# Designing a minibinder for a bS18 acetyltransferase

A surface that mixes acidic, basic and greasy side chains poses a chemical problem: a charge that suits one neighbour may repel the next, and a nonpolar group must fit without crowding either. Here that surface belongs to [ribosomal protein bS18]-alanine N-acetyltransferase from Nocardioidaceae. All structures and binding outcomes below are computed, not measured.

Target: MTLRSASAADLPALVEVEELCFGPDAWSRNQLTDEFAASRTVIVADDDEGIAGYATVSLVGPDAELLRIAVLPARRRRGTARRLLTEAWSRAAERGAERMLLEVDADNEPAIGLYRRFGFSDLATRRGYYRGRDALVMERRG

Starting 88-residue binder: MLFIEVRGDRVLIILDLQEEGLSLDERAELLERALSFLRSLPPDALVLFKIYDPDPSPGPPEFERVTAAELRAEVERIYRRVAGEARR

Modelled complex:
């Protein structure tokens, strides 16, 4: 498995990853296209079966935000999400990030567990952000 | 919801006006509290912020970093819209 920067040629595969991971909540092709802007870092997990997942990160001064992380359901439990997080943090830190922020559905216990093991802690709660569910804002520092 | 964090000269503001069940009056109150805080800062202080506005620009909000003066202007604009809607 290789972690690499995405290119525009990856866009059709990323559209597919979004559809399989998020269904009606998938980002559109246009939203994915916006992630190739200069302020973004887009990382692809690529293996002998194709793209297994991706992550996208923004950087504003010393603050990074993990905007999206996705691993295909059939490819989960192989450490791909942790490797994507490690690379996302490493690249942001190389560019001067001192903190990474993220938002996650409060009911997404597997993701929250992963983030906590990766050093994220709770910062704030957005109550009722989506269909009666809450979102948790988390942060990791250097 | 209004969340404010200050660490030294670093300021973070998260303002969520999309919380289910918020009345227009409650949104106005959150905006007034945010304005009160922003007025306490030097106008050139840098603020990292995200605002979840029920009437947003296209696309999901992202963290942005601006001066306190610039953010006051943006929050004031939203406040005038919300206060105008509450009067109707």
């Amino acid at each position: 498995m290789t972690l690499r920067s995405a290119s525009a040629a990856d866009l059709p595969a990323l559209v597919e990853v979004e559809e399989l991971c998020f269904g009606p909540d998938a980002w559109s092709r246009n939203q994915l296209t916006d992630e190739f802007a200069a302020s973004r870092t887009v990382i692809v997990a690529d293996d002998d079966e194709g793209i297994a997942g991706y992550a996208t990160v923004s950087l504003v001064g010393p603050d990074a935000e993990l905007l999206r992380i996705a691993v295909l359901p059939a490819r989960r439990r192989r450490g791909t999400a942790r490797r994507l997080l490690t690379e996302a943090w490493s690249r942001a830190a190389e560019r001067g990030a001192e903190r990474m922020l993220l938002e996650v559905d409060a009911d997404n216990e597997p993701a929250i567990g992963l983030y906590r093991r990766f050093g994220f802690s709770d910062l704030a709660t957005r109550r009722g952000y989506y269909r009666g569910r809450d979102a948790l804002v988390m942060e990791r520092r250097g | 919801m209004l969340f404010i964090e200050v660490r030294g000269d670093r300021v973070l503001i998260i303002l969520d006006l999309q919380e289910e069940g918020l009345s227009l009056d409650e949104r106005a109150e959150l905006l007034e509290r945010a304005l009160s805080f922003l007025r306490s800062l030097p106008p050139d202080a840098l603020v990292l912020f995200k605002i979840y506005d029920p009437d947003p620009s296209p696309g999901p909000p992202e963290f942005e970093r601006v001066t306190a003066a610039e953010l006051r202007a943006e929050v004031e604009r939203i406040y005038r819209r919300v206060a105008g809607e509450a009067r109707r």

Each variant mutates the binder and is compared with the template, the best design so far.

## The first strand and nearby contacts

Problem: Is Phe3→Val/Glu20→Asp/Phe63→Trp likely to harm binding?

Solution: Yes, likely harmful. Val3 loses target Leu123 and only grazes Ala124. The shorter Asp20 drops hydrogen bonds to the target backbone at Arg131 and Gly132, while Trp63 loses a backbone hydrogen bond to target Glu65. Any of these losses could be responsible.

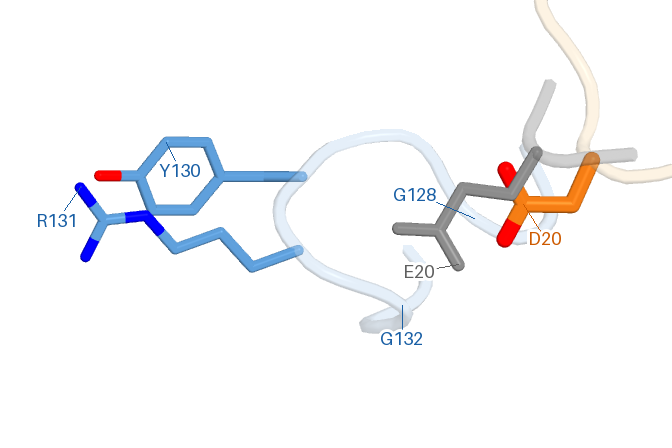
Glu20→Asp near target Gly128, Arg131 and Gly132, with the old side chain gray, the new orange and target residues blue. Throughout, dashed lines are the polar contacts of just the one model drawn; the text follows the consensus of the predictions, so the two can differ.

Problem: Is predicted binding weaker or stronger with Phe3→Gln/Arg65→Met?

Solution: Neither. Gln3 keeps target Ala124, and binder Leu12 picks up the Leu123 contact it drops, perhaps compensating. Met65 rests against target Val60 as arginine did. The template stays.

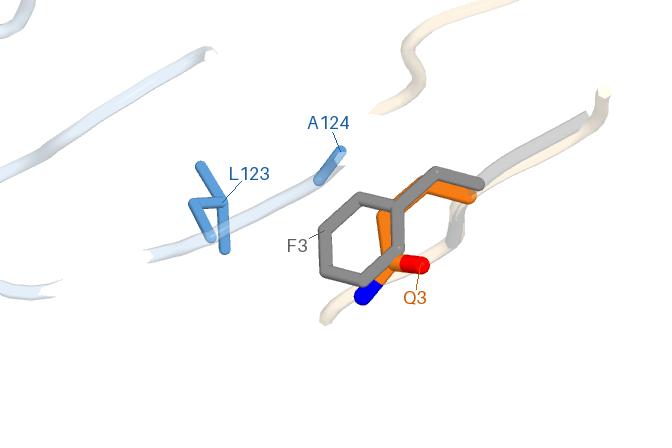
Phe3→Gln beside target Leu123 and Ala124.

Problem: Does Arg7→Glu/Glu19→Asp/Lys50→Phe gain or lose predicted affinity?

Solution: It loses heavily, and no reliable complex emerges. In the template, Arg7 pairs with target Glu139, Lys50 pairs with target Glu65, and Glu19 touches target Arg127. Removing both positive partners plausibly leaves those target acids unsatisfied.

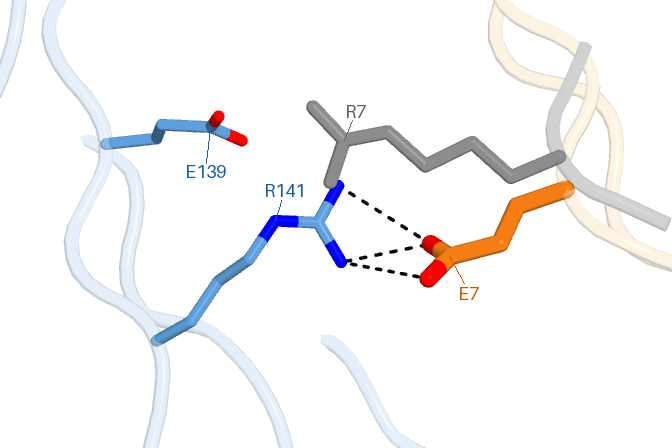
Arg7→Glu near target Glu139 and Arg141.

Problem: Is Glu5→Ile/Arg7→Leu/Glu62→Arg likely to hurt binding?

Solution: Yes, likely very harmful. Glu5 loses its salt bridges to target Arg99 and Arg141, and Arg7 its bridge to Glu139. The binder shifts, putting Ile5 against target Ala124 and Leu7 against Leu123. Arg62 pairs with target Glu35, but apparently cannot make up for the lost charges.

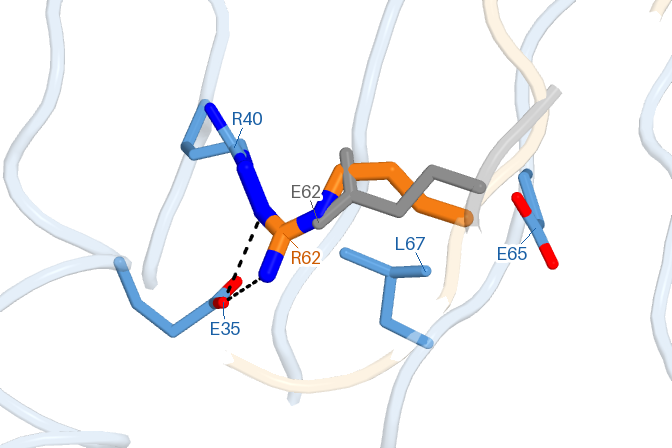
Glu62→Arg among target Glu35, Arg40 and Leu67.

## Around the long loop

Problem: Weaker or stronger in prediction: the binder with Phe3→His/Pro60→Arg?

Solution: Stronger. His3 preserves the ring's contacts with target Leu123 and Ala124. Where proline only brushed target Gln31, Arg60 reaches Trp27 and forms a salt bridge with Glu35, despite nearby Arg40. That reach may help, though neither mutation is tested alone. This becomes the template.

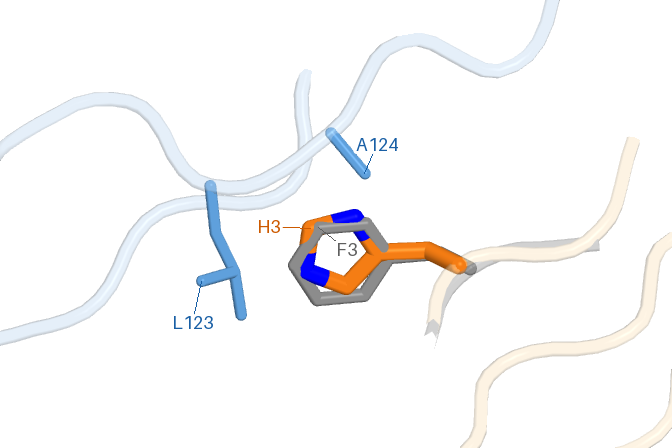
Phe3→His beside target Leu123 and Ala124.

Problem: Tell me whether Arg60→Leu/Phe63→Asn is expected to gain or lose affinity.

Solution: It loses a great deal, leaving the placement uncertain. Leucine cannot reproduce Arg60's bridge to target Glu35. Small, polar asparagine is probably a poor substitute for the Phe63 ring lying against target Glu65 and Leu101.

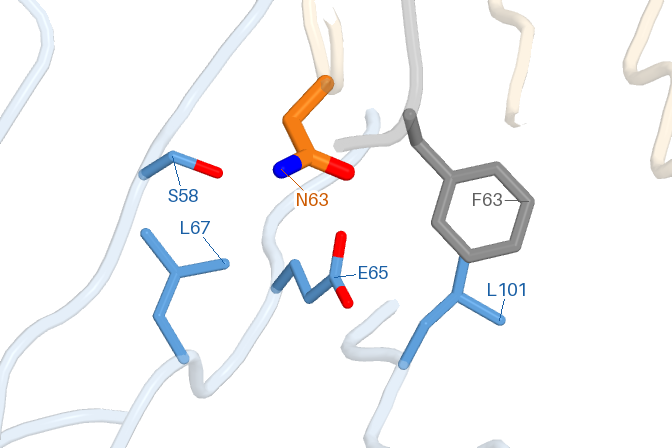
Phe63→Asn near target Glu65 and Leu101.

Problem: Is Glu19→Gln/Ser57→Arg/Glu62→Arg likely to be harmful to binding?

Solution: No, likely beneficial. Gln19 still touches target Arg127, and position 57 has no lasting contact before or after. Position 62 trades a bridge to target Arg40 for one to Glu35, keeping its contact with Leu67. The swap may help now that binder Glu5 and Arg7 are intact. All three mutations enter the template.

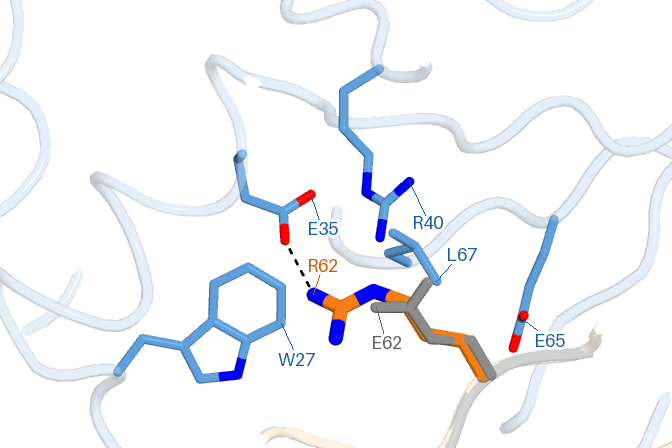
Glu62→Arg among target Trp27, Glu35, Arg40 and Leu67.

## Across the paired sheets

Problem: Is modelled binding weaker or stronger with Glu5→Arg/Ile14→Val/Arg65→His?

Solution: Much weaker. Arg5 gains target Glu139 but forfeits the bridges to Arg99 and Arg141, and the shorter Val14 no longer reaches target Val137. His65 exchanges contact with target Pro62 for a hydrogen bond to Asp63. Both replacements of Glu5 now suggest that its acid matters.

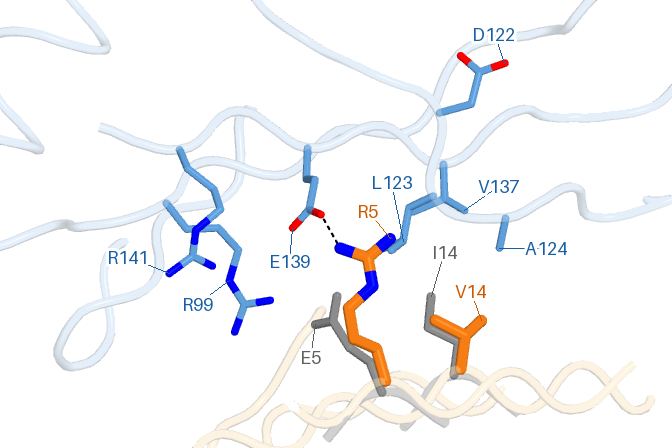
Glu5→Arg and Ile14→Val near target Arg99, Val137, Glu139 and Arg141.

Problem: Does Arg7→Met/Gln19→Ser/Leu48→Tyr gain or lose predicted affinity?

Solution: It loses sharply. Met7 still touches target Arg141, Ser19 hydrogen-bonds to the target backbone at Arg127, and Tyr48 adds target Val60 to its Asp63 contact. However, binder Leu12 and Ile14 lose target Leu101, Leu123 and Val137. The bulky tyrosine may push the sheets apart.

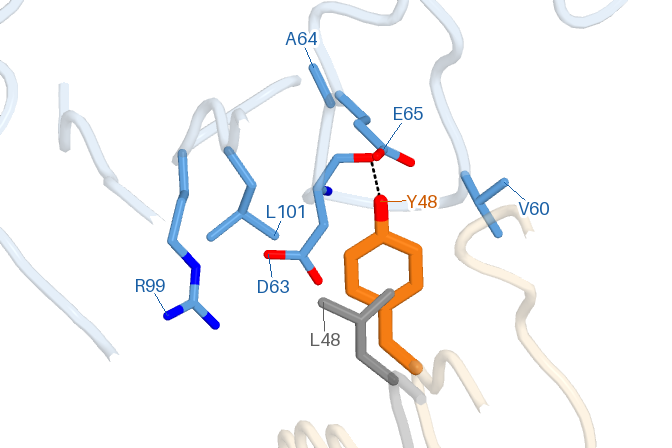
Leu48→Tyr near target Val60, Asp63 and Leu101.

Problem: Is Ile14→Val/Gln18→Glu/Phe63→Val likely to impair binding?

Solution: Yes, likely severely, and the model cannot settle on a complex. Both valines shrink side chains that met target Val137 and Leu101, which may thin the nonpolar contact. Glu18 replaces a hydrogen-bond partner of target Arg126, with an effect that cannot be separated out.

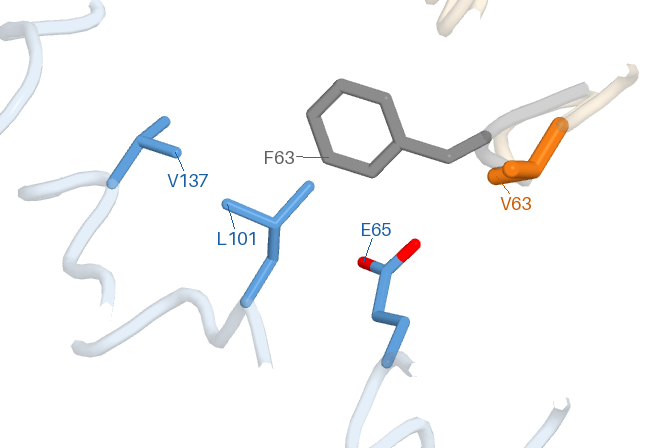
Phe63→Val near target Glu65, Leu101 and Val137.

Problem: Should binding be weaker or stronger with Arg7→Glu/Ile14→Glu/Arg65→Gln?

Solution: Far weaker in prediction, with no trustworthy binding geometry. Arg7 lay against target Arg141, Ile14 against Val137, and Arg65 against Val60 and Pro62. Placing an acid at the greasy Val137 contact is probably costly, since charges prefer water.

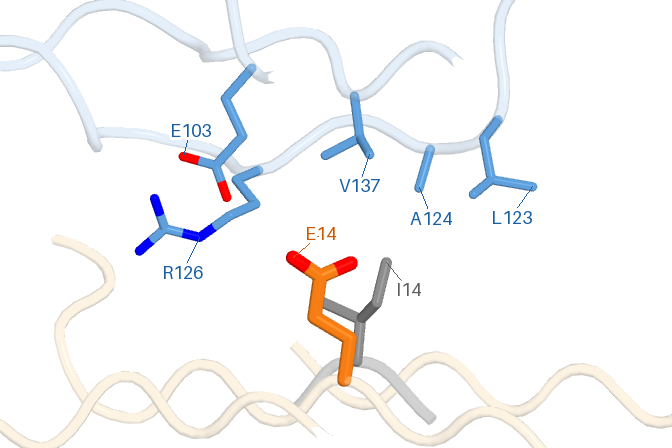
Ile14→Glu near target Leu123, Arg126 and Val137.

Problem: Tell me whether Leu31→Met/Glu32→Asp/Leu48→Val gains or loses predicted affinity.

Solution: Neither. Helix positions 31 and 32 make no sustained target contact. Val48 touches target Val60 instead of Asp63, and binder Arg10 loses its Asp63 bridge at no evident cost. The template is kept.

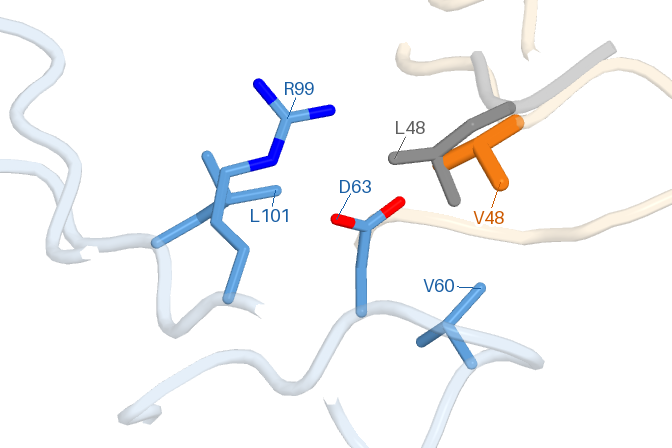
Leu48→Val near target Val60 and Asp63.

Problem: Is Leu48→Phe/Phe63→Leu likely to damage binding?

Solution: Yes, likely very harmful. Phe48 moves from target Asp63 to Val60 and Pro62. Leu63 keeps the backbone hydrogen bond to target Glu65 but loses Leu101, as does binder Leu12. An uncovered Leu101 or crowding at binder position 48 could explain the drop.

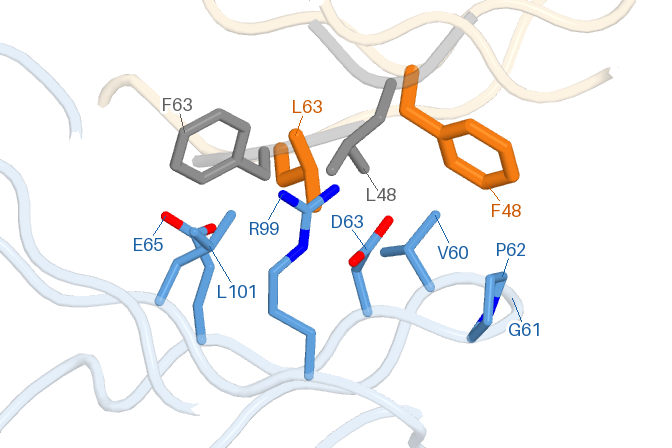
Phe63→Leu and Leu48→Phe near target Val60, Pro62, Glu65 and Leu101.

## The loops and their flanking residues

Problem: Is computed binding weaker or stronger with Ala28→Leu/Gly59→Pro?

Solution: Neither. Helix position 28 stays clear of the target, and Pro59 adds only a glancing touch on target Gln31. The interface hardly changes, and neither mutation is retained.

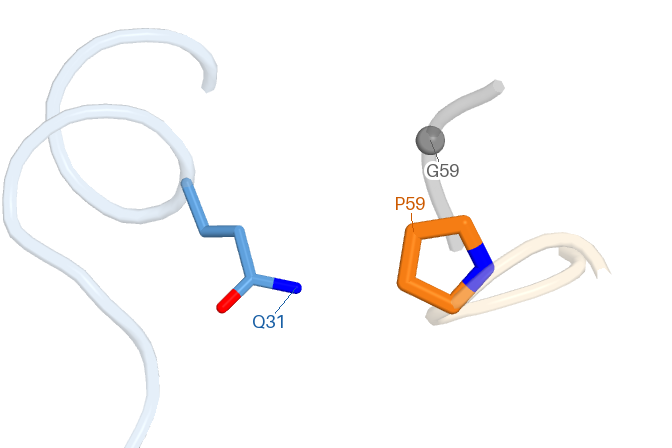
Gly59→Pro near target Gln31, with the old binder laid onto the new pose.

Problem: Does Leu12→Glu/Glu20→Tyr/Glu64→Pro gain or lose expected affinity?

Solution: It loses greatly, and no dependable arrangement is found. Glu12 brings charge to a contact with target Leu101 and Leu123. Tyr20 removes the carboxylate that bonded to the target backbone at Arg131 and Gly132. Glu64 only skimmed target Val60, but proline could distort its strand.

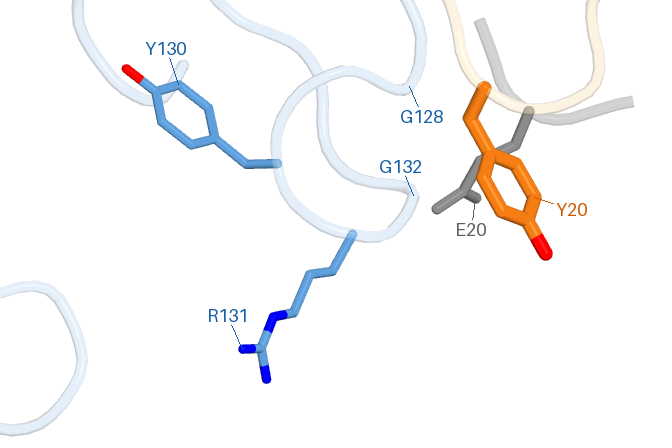
Glu20→Tyr near target Gly128, Arg131 and Gly132.

Problem: Is Ile14→Leu/Arg60→Gly/Glu64→Gln likely to be harmful to binding?

Solution: No, likely neutral, so the template stands. Leu14 maintains contact with target Val137, and Gln64 remains marginal. Gly60 gives up target Trp27, suggesting that Arg60 is dispensable once binder Arg62 pairs with target Glu35.

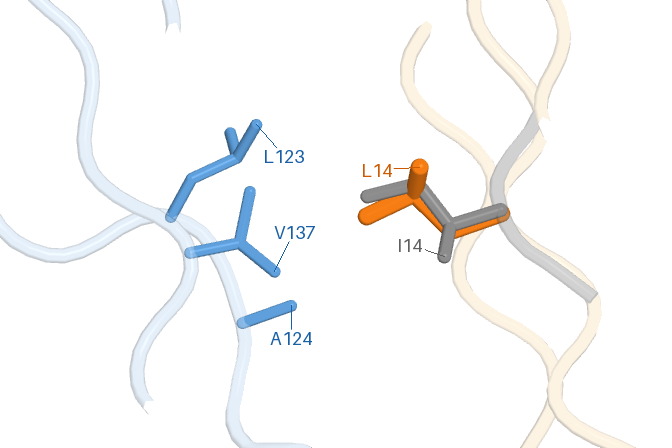
Ile14→Leu beside target Leu123, Ala124 and Val137.

Problem: Weaker or stronger in the model: the binder with Glu20→Ile/Arg62→Lys/Arg65→Lys?

Solution: Weaker. Ile20 keeps a backbone hydrogen bond to target Gly128 but loses the bonds to Arg131 and Gly132. Lys62 loses target Glu35 and Leu67 while staying near the positive Arg40. Lys65 gains a bridge to target Asp63, which apparently does not compensate.

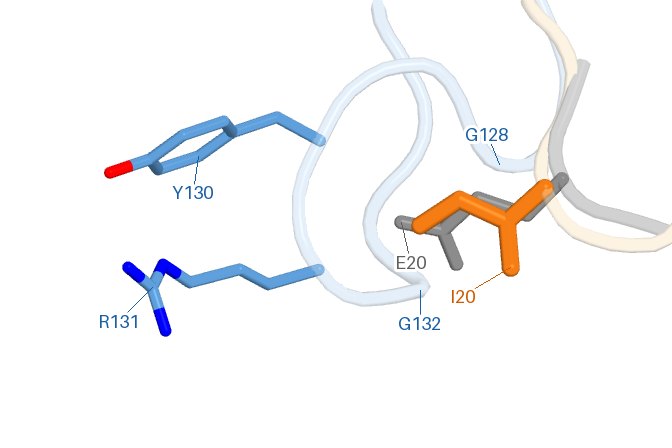
Glu20→Ile near target Gly128, Arg131 and Gly132.

Problem: Tell me whether Gln19→Glu/Val66→Leu gains or loses predicted affinity.

Solution: Neither, and the template remains. Glu19 keeps target Arg127 and adds a hydrogen bond to its backbone, while position 66 makes no stable contact. This reversion suggests that Gln19 contributed little to the earlier gain.

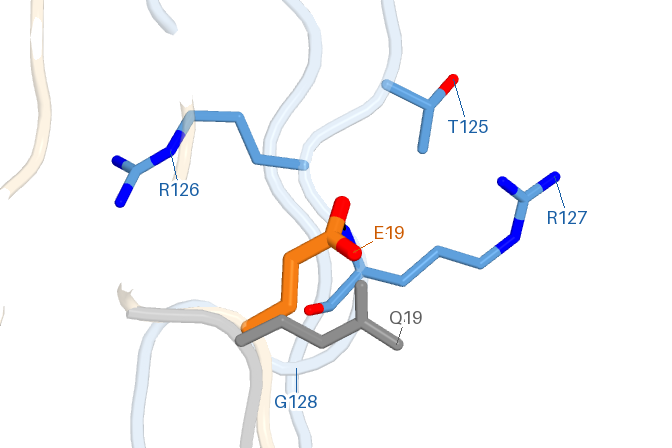
Gln19→Glu near target Arg126, Arg127 and Gly128.

## The whole interface

The best design carries Phe3→His/Glu19→Gln/Ser57→Arg/Pro60→Arg/Glu62→Arg. It is predicted to bind better than the start, with a confidently modelled interface.

Final binder: MLHIEVRGDRVLIILDLQQEGLSLDERAELLERALSFLRSLPPDALVLFKIYDPDPRPGRPRFERVTAAELRAEVERIYRRVAGEARR

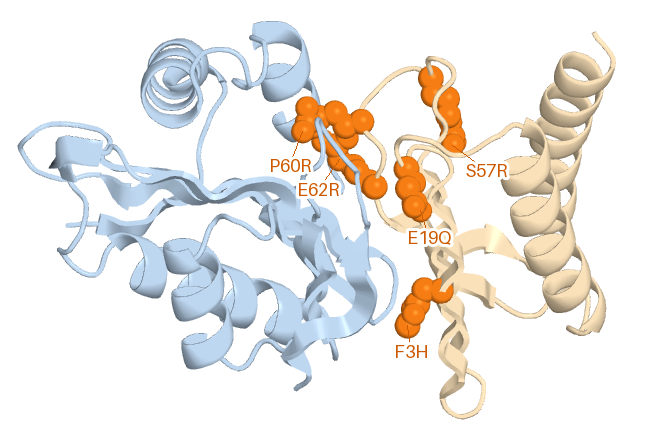
The final complex, with the target pale blue, the binder pale orange and side chains that differ from the start as orange spheres.

Because every variant combines mutations, preferences at single positions are inferences. The predictions favor a nonpolar centre, with binder Leu12, isoleucine or leucine at 14, and Phe63 covering target Leu101, Leu123 and Val137. Binder position 48 appears to suit a modest aliphatic side chain, while position 3 accepts histidine, phenylalanine or glutamine.

Around that centre, they favor binder Glu5 facing target Arg99 and Arg141, binder Glu20 reaching the target backbone at Arg131 and Gly132, and a binder arginine, here at 62, pairing with target Glu35. Binder Lys50 bridges target Glu65 and Glu103. Binder Arg7 also seems worth keeping, although its final contacts do not explain why.

The predictions disfavor acids at binder positions 12 and 14, valine at 14, aromatic rings at 48, and replacing Glu5, Glu20 or Phe63.